# Mutating a minibinder against a bacterial GHMP kinase domain protein

The target is a bacterial GHMP kinase C-terminal domain-containing protein.

Target sequence: MIQDETCRKRARHVVTEKKRTIKAVKFLKDDKMEEIGALMKASHLSLKNDYEVTGFELDTLAEAAWLHPGTIGSRMTGAGFGGCTISIVKEKQLASFIEETGSIYQEKTGIQASFYTAGIGGGARELTKEEV

Starting binder sequence: RYRASDLRVVFASPRGPITVTGESRERVLDGRPSRITVFTMTRDGRVISRYVLVVMFREDGDDDDPVPAVFDADDFPVDQ

Folding the sequences together gives this model.
Amino acid sequence: MIQDETCRKRARHVVTEKKRTIKAVKFLKDDKMEEIGALMKASHLSLKNDYEVTGFELDTLAEAAWLHPGTIGSRMTGAGFGGCTISIVKEKQLASFIEETGSIYQEKTGIQASFYTAGIGGGARELTKEEV
Amino acid sequence: RYRASDLRVVFASPRGPITVTGESRERVLDGRPSRITVFTMTRDGRVISRYVLVVMFREDGDDDDPVPAVFDADDFPVDQ
């Protein structure tokens, strides 16, 4: 019974994430950045609630990002508890995003998060750490 | 509405430093010129995740006006 419910929740995540990917491509064509941000949040919540792989640290970072006015969207990356969050953030509010989300994270976890940034139009390269 | 210079991608590592590298290629998605960047995140010499940034360029003419979205690499096949 418990294995069956876990399998149903994980299958639901996989199916709904595929649908979100299709929606995201349509929102890209239609220049709907706020809707893309909402899909990023929905993907995180599906990983948290249905796949159950996010964990307190990643949830804290994503939730802090969602509260910041500069954030278009944010979600976890990677395989469960070993991953990172990725956010799309307004450039004008980048410094306050890093400072304020880092402060919330440190207050709740006691840990200093590390931040790395890339431009949207940039090519391939290694990203450097941003210090708060 | 947003220009490329108006937006940034930000990675946050909850524990300790990581290396984030990106590799980009150009591709047409659903009839639109696009850039696909695969970000690889490494901790202690081990890949911990890969992510895909898709930037789709607007048809109404300005290459500086991309629209970004982010996907898990497992959900967006970049090798095709």
């Amino acid at each position: 019974m418990i294995q069956d419910e876990t399998c149903r929740k994980r299958a639901r995540h996989v199916v709904t994430e595929k649908k979100r990917t299709i929606k995201a491509v349509k929102f890209l064509k239609d220049d709907k950045m706020e809707e893309i941000g909402a899909l990023m949040k929905a993907s995180h919540l599906s990983l948290k609630n249905d796949y159950e792989v996010t964990g307190f640290e990643l949830d804290t970072l994503a939730e802090a990002a969602w509260l910041h006015p500069g954030t278009i969207g944010s979600r976890m990356t990677g395989a469960g508890f070993g991953g990172c969050t990725i956010s799309i953030v307004k450039e004008k509010q980048l410094a306050s995003f890093i400072e304020e989300t880092g402060s919330i994270y440190q207050e709740k976890t006691g840990i200093q998060a590390s931040f790395y940034t890339a431009g949207i139009g940039g090519g391939a390269r290694e990203l450097t750490k941003e210090e708060v | 509405r947003y220009r490329a210079s108006d937006l940034r991608v930000v990675f946050a590592s909850p524990r300790g430093p990581i290396t984030v590298t990106g590799e980009s290629r150009e591709r047409v998605l659903d009839g639109r010129p696009s850039r696909i960047t695969v970000f690889t995140m490494t901790r202690d010499g081990r890949v911990i995740s890969r992510y895909v940034l898709v930037v789709m360029f607007r048809e109404d003419g300005d290459d500086d006006d991309p629209v970004p979205a982010v996907f898990d690499a497992d959900d967006f096949p970049v090798d095709q």

All structures and binding effects here are model predictions, and experiments might show something different.

## 1. Y51A

Y51, on the binder's fourth strand, hydrogen-bonds to target R75 and lies against R75, T77 and I86. In silico, the Y51A variant's affinity improves over the starting binder, and it becomes the working design.

Alanine keeps only the T77 contact, but binder S49 gains hydrogen bonds to target T77 and G78, and binder D72 to G78. The bulky ring may have held these neighbors away from the target loop.

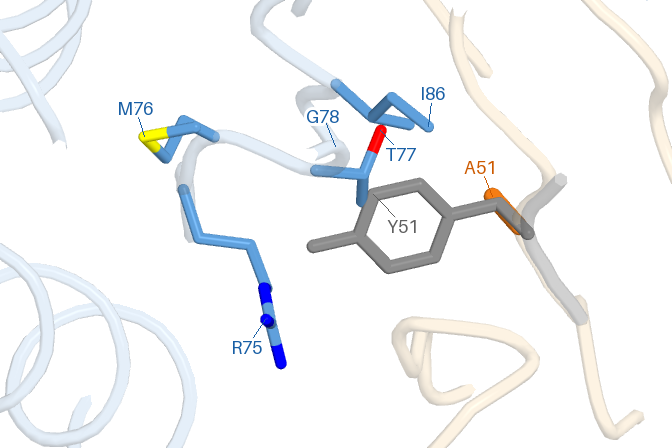
Y51A is shown near target R75, T77, G78 and I86, with the old side chain gray, the new one orange and target residues blue. Dashes in these pictures mark polar contacts in a single prediction; the text follows the consensus of the predictions, so the two can differ.

## 2. P68A

P68, on the binder's fifth strand, rests against target M33 and I88. P68A pushes predicted binding essentially nowhere and is set aside.

Alanine only grazes this hydrophobic patch, while binder A69 picks up target I36. The proline's packing seems dispensable.

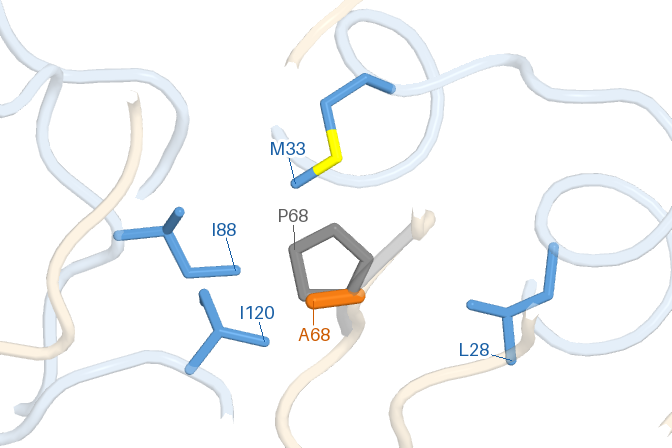
P68A is shown with target L28, M33, I88 and I120.

## 3. E23H, D30T, R32Y and L53F

Binder D30, in a loop, and R32, on strand 3, both hydrogen-bond to target K29, with D30 adding a salt bridge. Binder E23 skims target G123 and A124, and binder L53 meets target I120. Carrying these mutations, the binder is predicted to be impaired relative to the working design, which stays unchanged.

T30 and Y32 still touch K29 but lose the polar bonds; F53 stays on I120, and H23 remains peripheral. Losing those bonds may contribute, though no mutation is isolated.

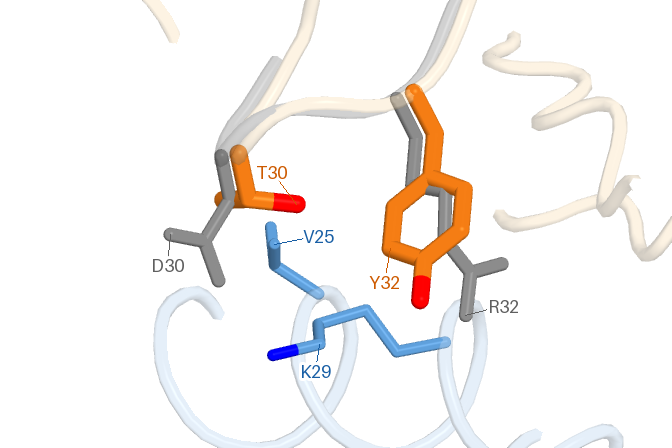
D30T and R32Y are shown beside target V25 and K29.

## 4. V10I, R15K, R43M and R58W

V10, on the binder's first strand, fits against target V89, F97 and T117. Binder R15 and R58 form salt bridges with target E57 and D31, respectively, while binder R43 brushes target F81 and G82. Built from the working design, this variant is modelled as the weaker binder and is dropped.

I10 additionally reaches target L94 and F115, both salt bridges vanish, and M43 has no stable partner. Crowding at position 10 or lost charge pairing could be responsible.

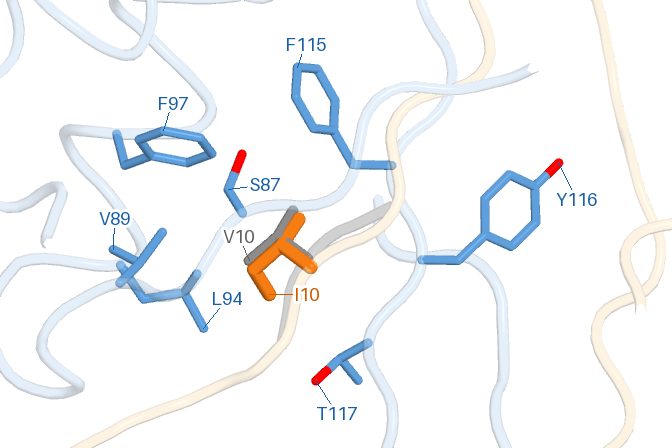
V10I is shown among target V89, L94, F97, F115 and T117.

## 5. D6Q, F11N, A51V and R58E

On strand 1, binder F11 lays its ring against target I86, Y116 and L127. Binder D6, A51 and R58 contact target E91, T77 and D31, respectively. In silico, this variant's affinity declines relative to the working design, so it is discarded.

N11 keeps its backbone bond but loses packing with Y116 and L127, and binder strand 2 loses contacts with target E126 and L127. Q6 retains its backbone bond, V51 adds I86, and E58 lets go of the like-charged D31. The missing ring and the charge reversal are both plausible causes.

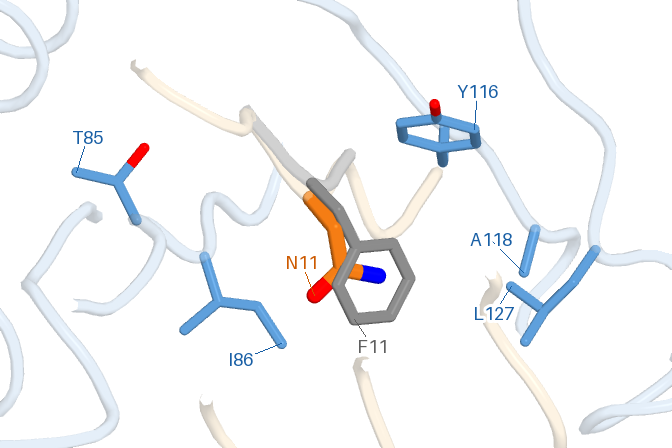
F11N is shown with target I86, Y116 and L127.

## 6. F11G, A12S, S24Y and M56I

Next to F11 and its hydrophobic contacts, binder A12 faces target L61 and F115. Binder S24 hydrogen-bonds to target G123, and binder M56 covers target L28 and K29. Together, the mutations push predicted binding downward, and none is kept.

G11 retains only its backbone bond to target Y116. S12 adds a hydrogen bond to target T85, Y24 loses its bond to G123, and I56 keeps methionine's partners. A second decline without F11 suggests that the ring matters, although other mutations accompany its removal both times.

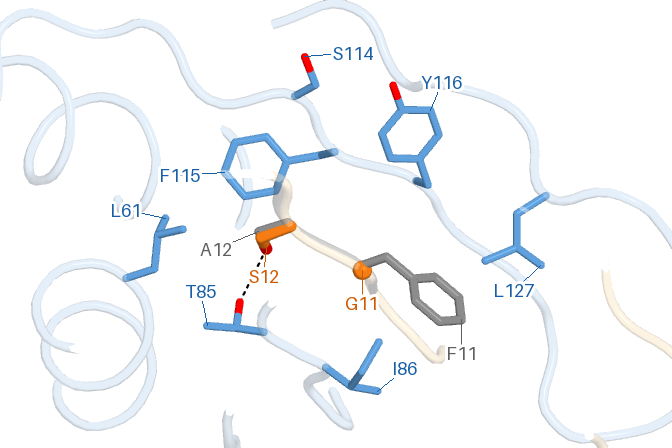
F11G and A12S are shown with target L61, T85, I86, F115, Y116 and L127.

## 7. D72A

Binder D72, on strand 5, touches target T77 and hydrogen-bonds to the G78 backbone. Carrying D72A, the binder is about unchanged in predicted binding, and the working design stands.

Alanine loses both interactions and only brushes target R75. The D72 bond that appears in design 1 is therefore unlikely to explain that gain alone.

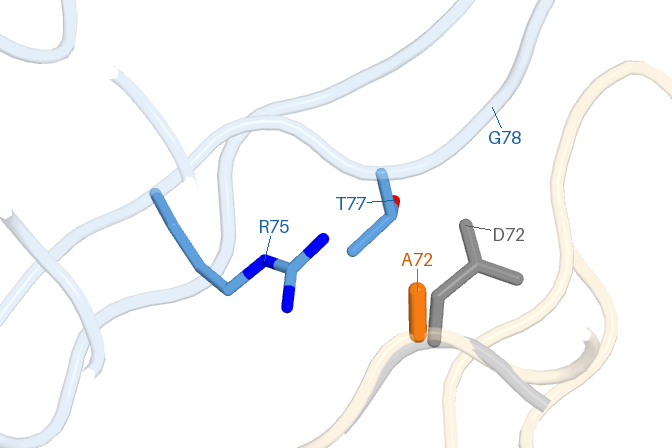
D72A is shown near target R75, T77 and G78.

## 8. P14A

P14, in the loop after the binder's first strand, nestles against target L58, L61 and Y105. The P14A variant is computed to be neither stronger nor weaker than the working design, so proline stays.

Alanine gives up that packing but keeps a backbone bond to Y105 and gains one to target G83. Unlike proline, it has a backbone NH to donate, so hydrogen bonding may offset the lost packing.

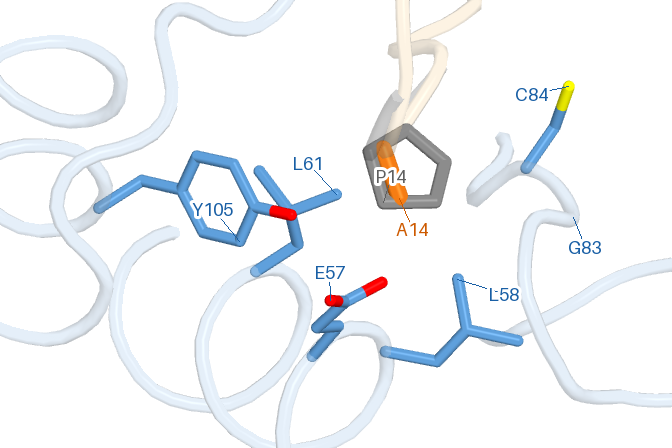
P14A is shown with target L58, L61, G83 and Y105.

## 9. R43Q

Binder R43, on strand 3, makes only glancing contact with target F81 and G82. In silico, the R43Q variant's affinity is on par with the working design, and it is not adopted.

Glutamine finds no lasting partner, as suits a peripheral position. This makes R43M a less likely cause of the decline in design 4.

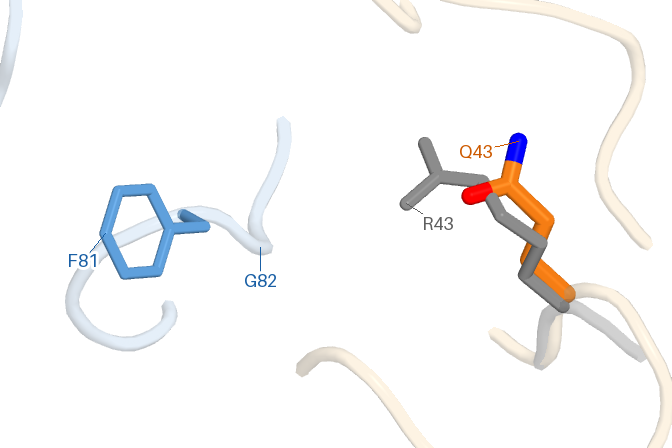
R43Q is shown beside target F81 and G82.

## 10. R8Y

Binder R8, on strand 1, forms a salt bridge with target E91 and hydrogen-bonds to target V89, T117 and A118. R8Y basically leaves predicted binding where it is, and arginine stays.

Tyrosine loses the side-chain polar bonds but preserves the backbone bond to V89 and lies along target E91, L94, A118 and G119. Strand pairing and packing appear sufficient here.

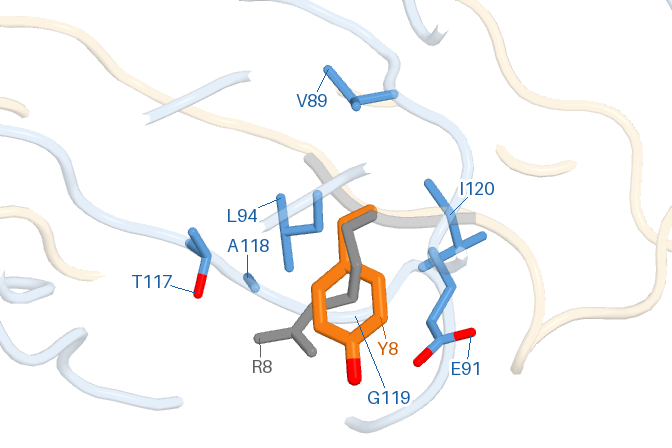
R8Y is shown with target V89, E91, L94, T117 and A118.

## 11. S5A, A12I, I18V and F76L

Binder A12 sits against target L61 and F115. In the binder's loops, S5 grazes target E91, I18 contacts target Y116, and F76 touches target T21. With these mutations, the binder is expected to bind about as well as the working design, which is retained.

I12 extends to target F97, A5 and V18 behave like their predecessors, and L76 loses T21. Each change may be harmless, or small gains and losses may cancel.

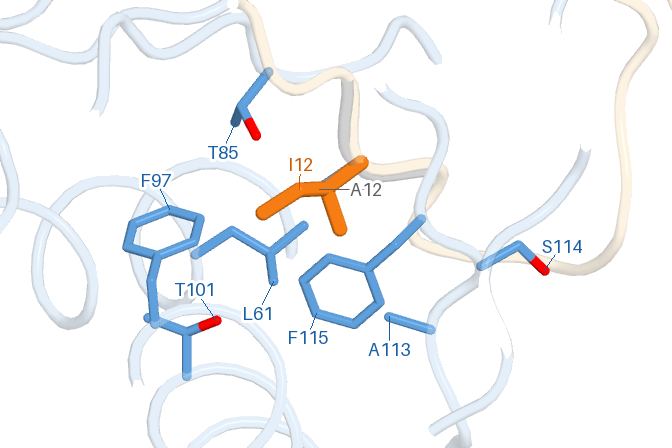
A12I is shown among target L61, T85, F97 and F115.

## 12. A12V

Binder A12, which also pairs its backbone with target T85, now changes alone. Built from the working design, the A12V variant is predicted to be neither stronger nor weaker and is set aside.

Valine keeps that bond and the contacts with target L61 and F115. The site seems to accept extra hydrophobic bulk without rewarding it.

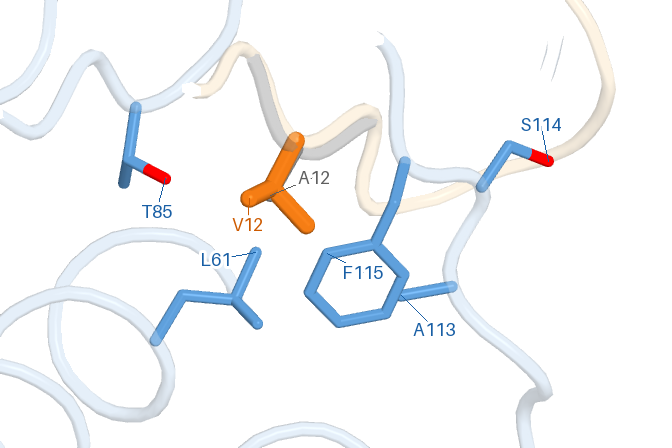
A12V is shown with target L61, T85 and F115.

## 13. Y2R

Y2, in the binder's N-terminal loop, leans on target M33, I72 and K90. The Y2R variant's computed affinity roughly matches that of the working design, which keeps tyrosine.

Arginine makes no persistent contact, while binder L7 gains target I88 and K90. Either Y2 contributes little or L7 compensates.

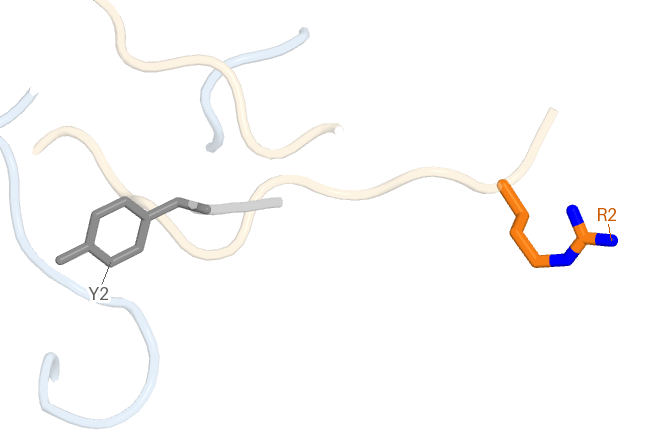
Y2R is shown with the old binder laid onto the new pose and no target residue close enough to draw.

## 14. A51E, P66V, V67S and P68A

Binder A51 touches target T77. Along binder strand 5, P66 meets target I120, V67 meets target L28, D31 and M33, and P68 meets target M33 and I88. Together, these mutations push predicted binding upward, and all four enter the working design.

E51 forms a salt bridge with target R75 and contacts T77 and I86. S67 hydrogen-bonds to D31 and the L28 backbone, while V66 disengages and A68 makes only light contact. The new polar pairings are the likeliest explanation, though neither is isolated; P68A alone makes little difference in design 2.

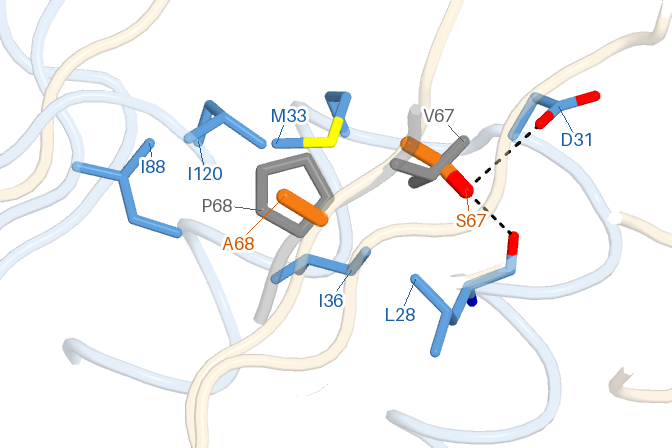
V67S and P68A are shown with target L28, D31, M33 and I88.

## 15. A4L, L7V, L53T and R58Y

Binder L7 and L53 rest on target I120, which binder A4 grazes, and binder R58 pairs with target D31. Carrying these mutations, the binder is about unchanged in modelled binding relative to the new working design, so none is kept.

V7 and T53 hold on to I120 and add hydrogen bonds to its backbone, while L4 stays marginal. Y58 touches D31 without a salt bridge, suggesting that this charge pair is dispensable or offset by the new bonds.

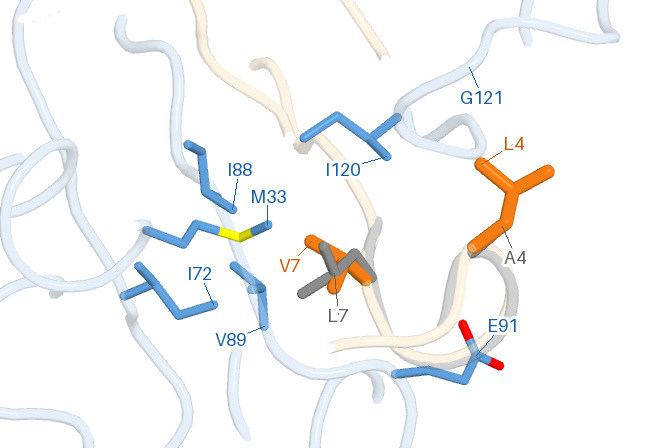
L7V and A4L are shown near target M33, I88, I120 and G121.

## 16. P14A

In the current working design, binder P14 still contacts target L58, L61 and Y105. Built on this background, P14A is predicted to bind neither more strongly nor more weakly, and is not adopted.

As in design 8, alanine trades packing for a backbone bond to target G83, apparently an even exchange.

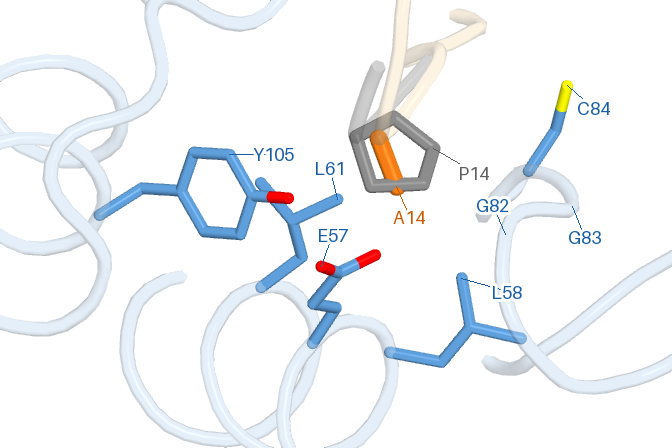
P14A is shown beside target L58, L61, G83 and Y105.

## 17. D75N

Binder D75, in the C-terminal loop, sits near the similarly negative target E17. In silico, the D75N variant's affinity is level with the working design, and aspartate remains.

Asparagine removes the like-charge pairing and lightly touches target E17 and T21. Any repulsion here is probably weak, perhaps because water screens it.

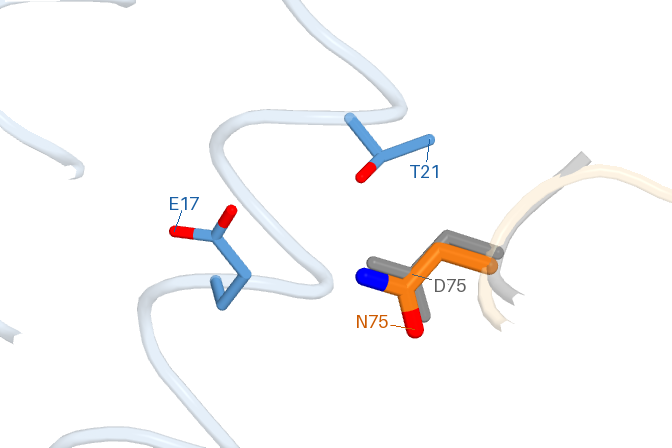
D75N is shown near target E17 and T21.

## 18. P14V

Binder P14, against target L58, L61 and Y105, now becomes a branched valine. P14V moves predicted binding in neither direction, and the working design holds.

Valine keeps L58 and Y105, loses L61, and gains target E57 and a backbone bond to target G83. Proline, alanine and valine all seem to suit this position.

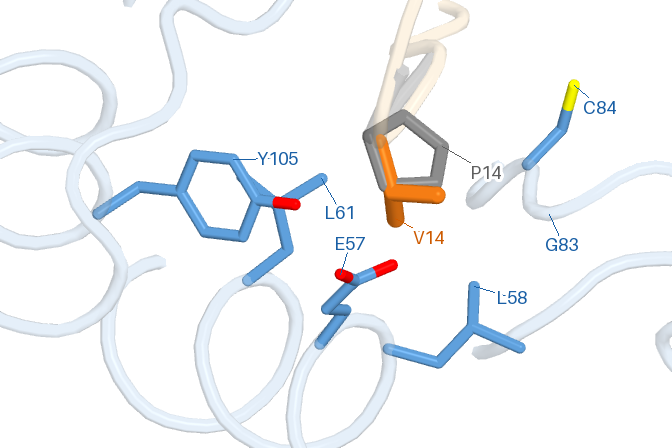
P14V is shown with target E57, L58, L61, G83 and Y105.

## 19. D6N, R8N, D30Y and R32L

Binder D6 and R8 engage target E91 through a backbone bond and a salt bridge, respectively. Binder D30 touches target K29, and binder R32 bonds to target K29 and D31. Carrying these mutations, the binder is essentially unchanged in predicted binding, and they are not retained.

N6 and N8 preserve the backbone pairing, N8 hydrogen-bonds to E91, and Y30 adds target V25. L32 loses contact, but binder R58 gains bonds to the target's L28 and K29 backbones, possibly standing in for R32.

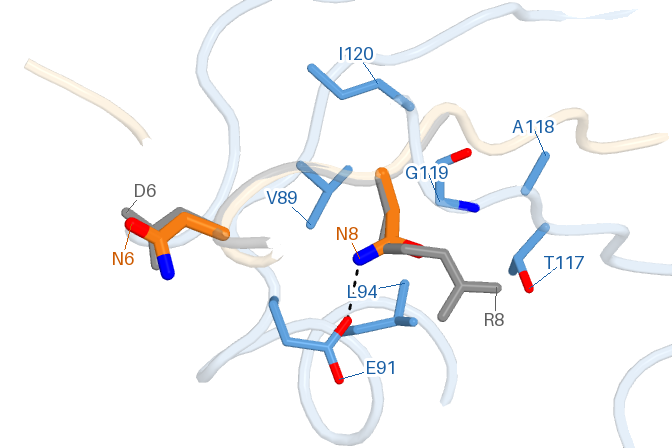
R8N and D6N are shown with target V89, E91, L94, A118 and G119.

## What this target wants from a binder

The best overall is design 14, which is predicted to bind far better than the start. It carries Y51E (by way of alanine), P66V, V67S and P68A.

Final binder sequence: RYRASDLRVVFASPRGPITVTGESRERVLDGRPSRITVFTMTRDGRVISREVLVVMFREDGDDDDVSAAVFDADDFPVDQ

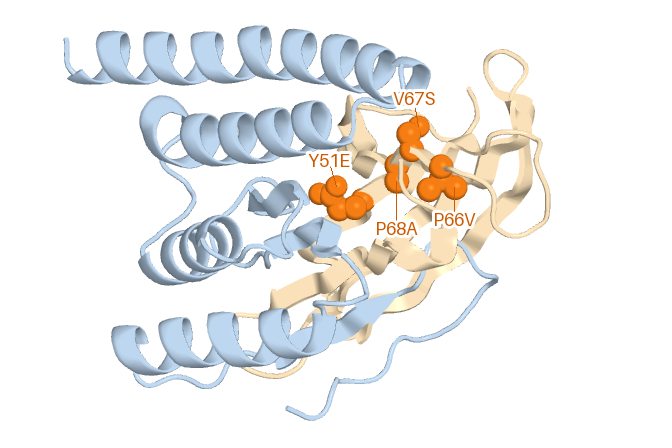
The final complex is shown with the target pale blue, the binder pale orange and side chains that differ from the start as orange spheres.

The predictions favor a binder whose residues 8 to 13 pair by backbone hydrogen bonds with target strands T85 to V89 and S114 to A118. An aromatic F11 against target I86, Y116 and L127 appears worth preserving, while binder positions 12 and 14 accept small or branched nonpolar residues. Binder V54, V55, V70 and F71 supply further hydrophobic packing, though they go untested.

At binder position 51, the predictions favor alanine over tyrosine, and the best design places glutamate there opposite target R75. It also has a small hydrogen-bonding serine at 67, facing target L28 and D31; these two are supported only as part of a group. Binder positions 2, 8, 43, 68, 72 and 75 tolerate the single mutations tried without benefit, so a visible contact need not be an important one.

The clearest thing to avoid is a small or polar replacement for F11. The predictions also argue for caution in stripping the polar bonds around target K29 without replacement, placing an acid at binder 58 beside target D31, or enlarging binder V10 while giving up the salt bridges to target E57 and D31. Each of these warnings is inferred from mutations made in combination.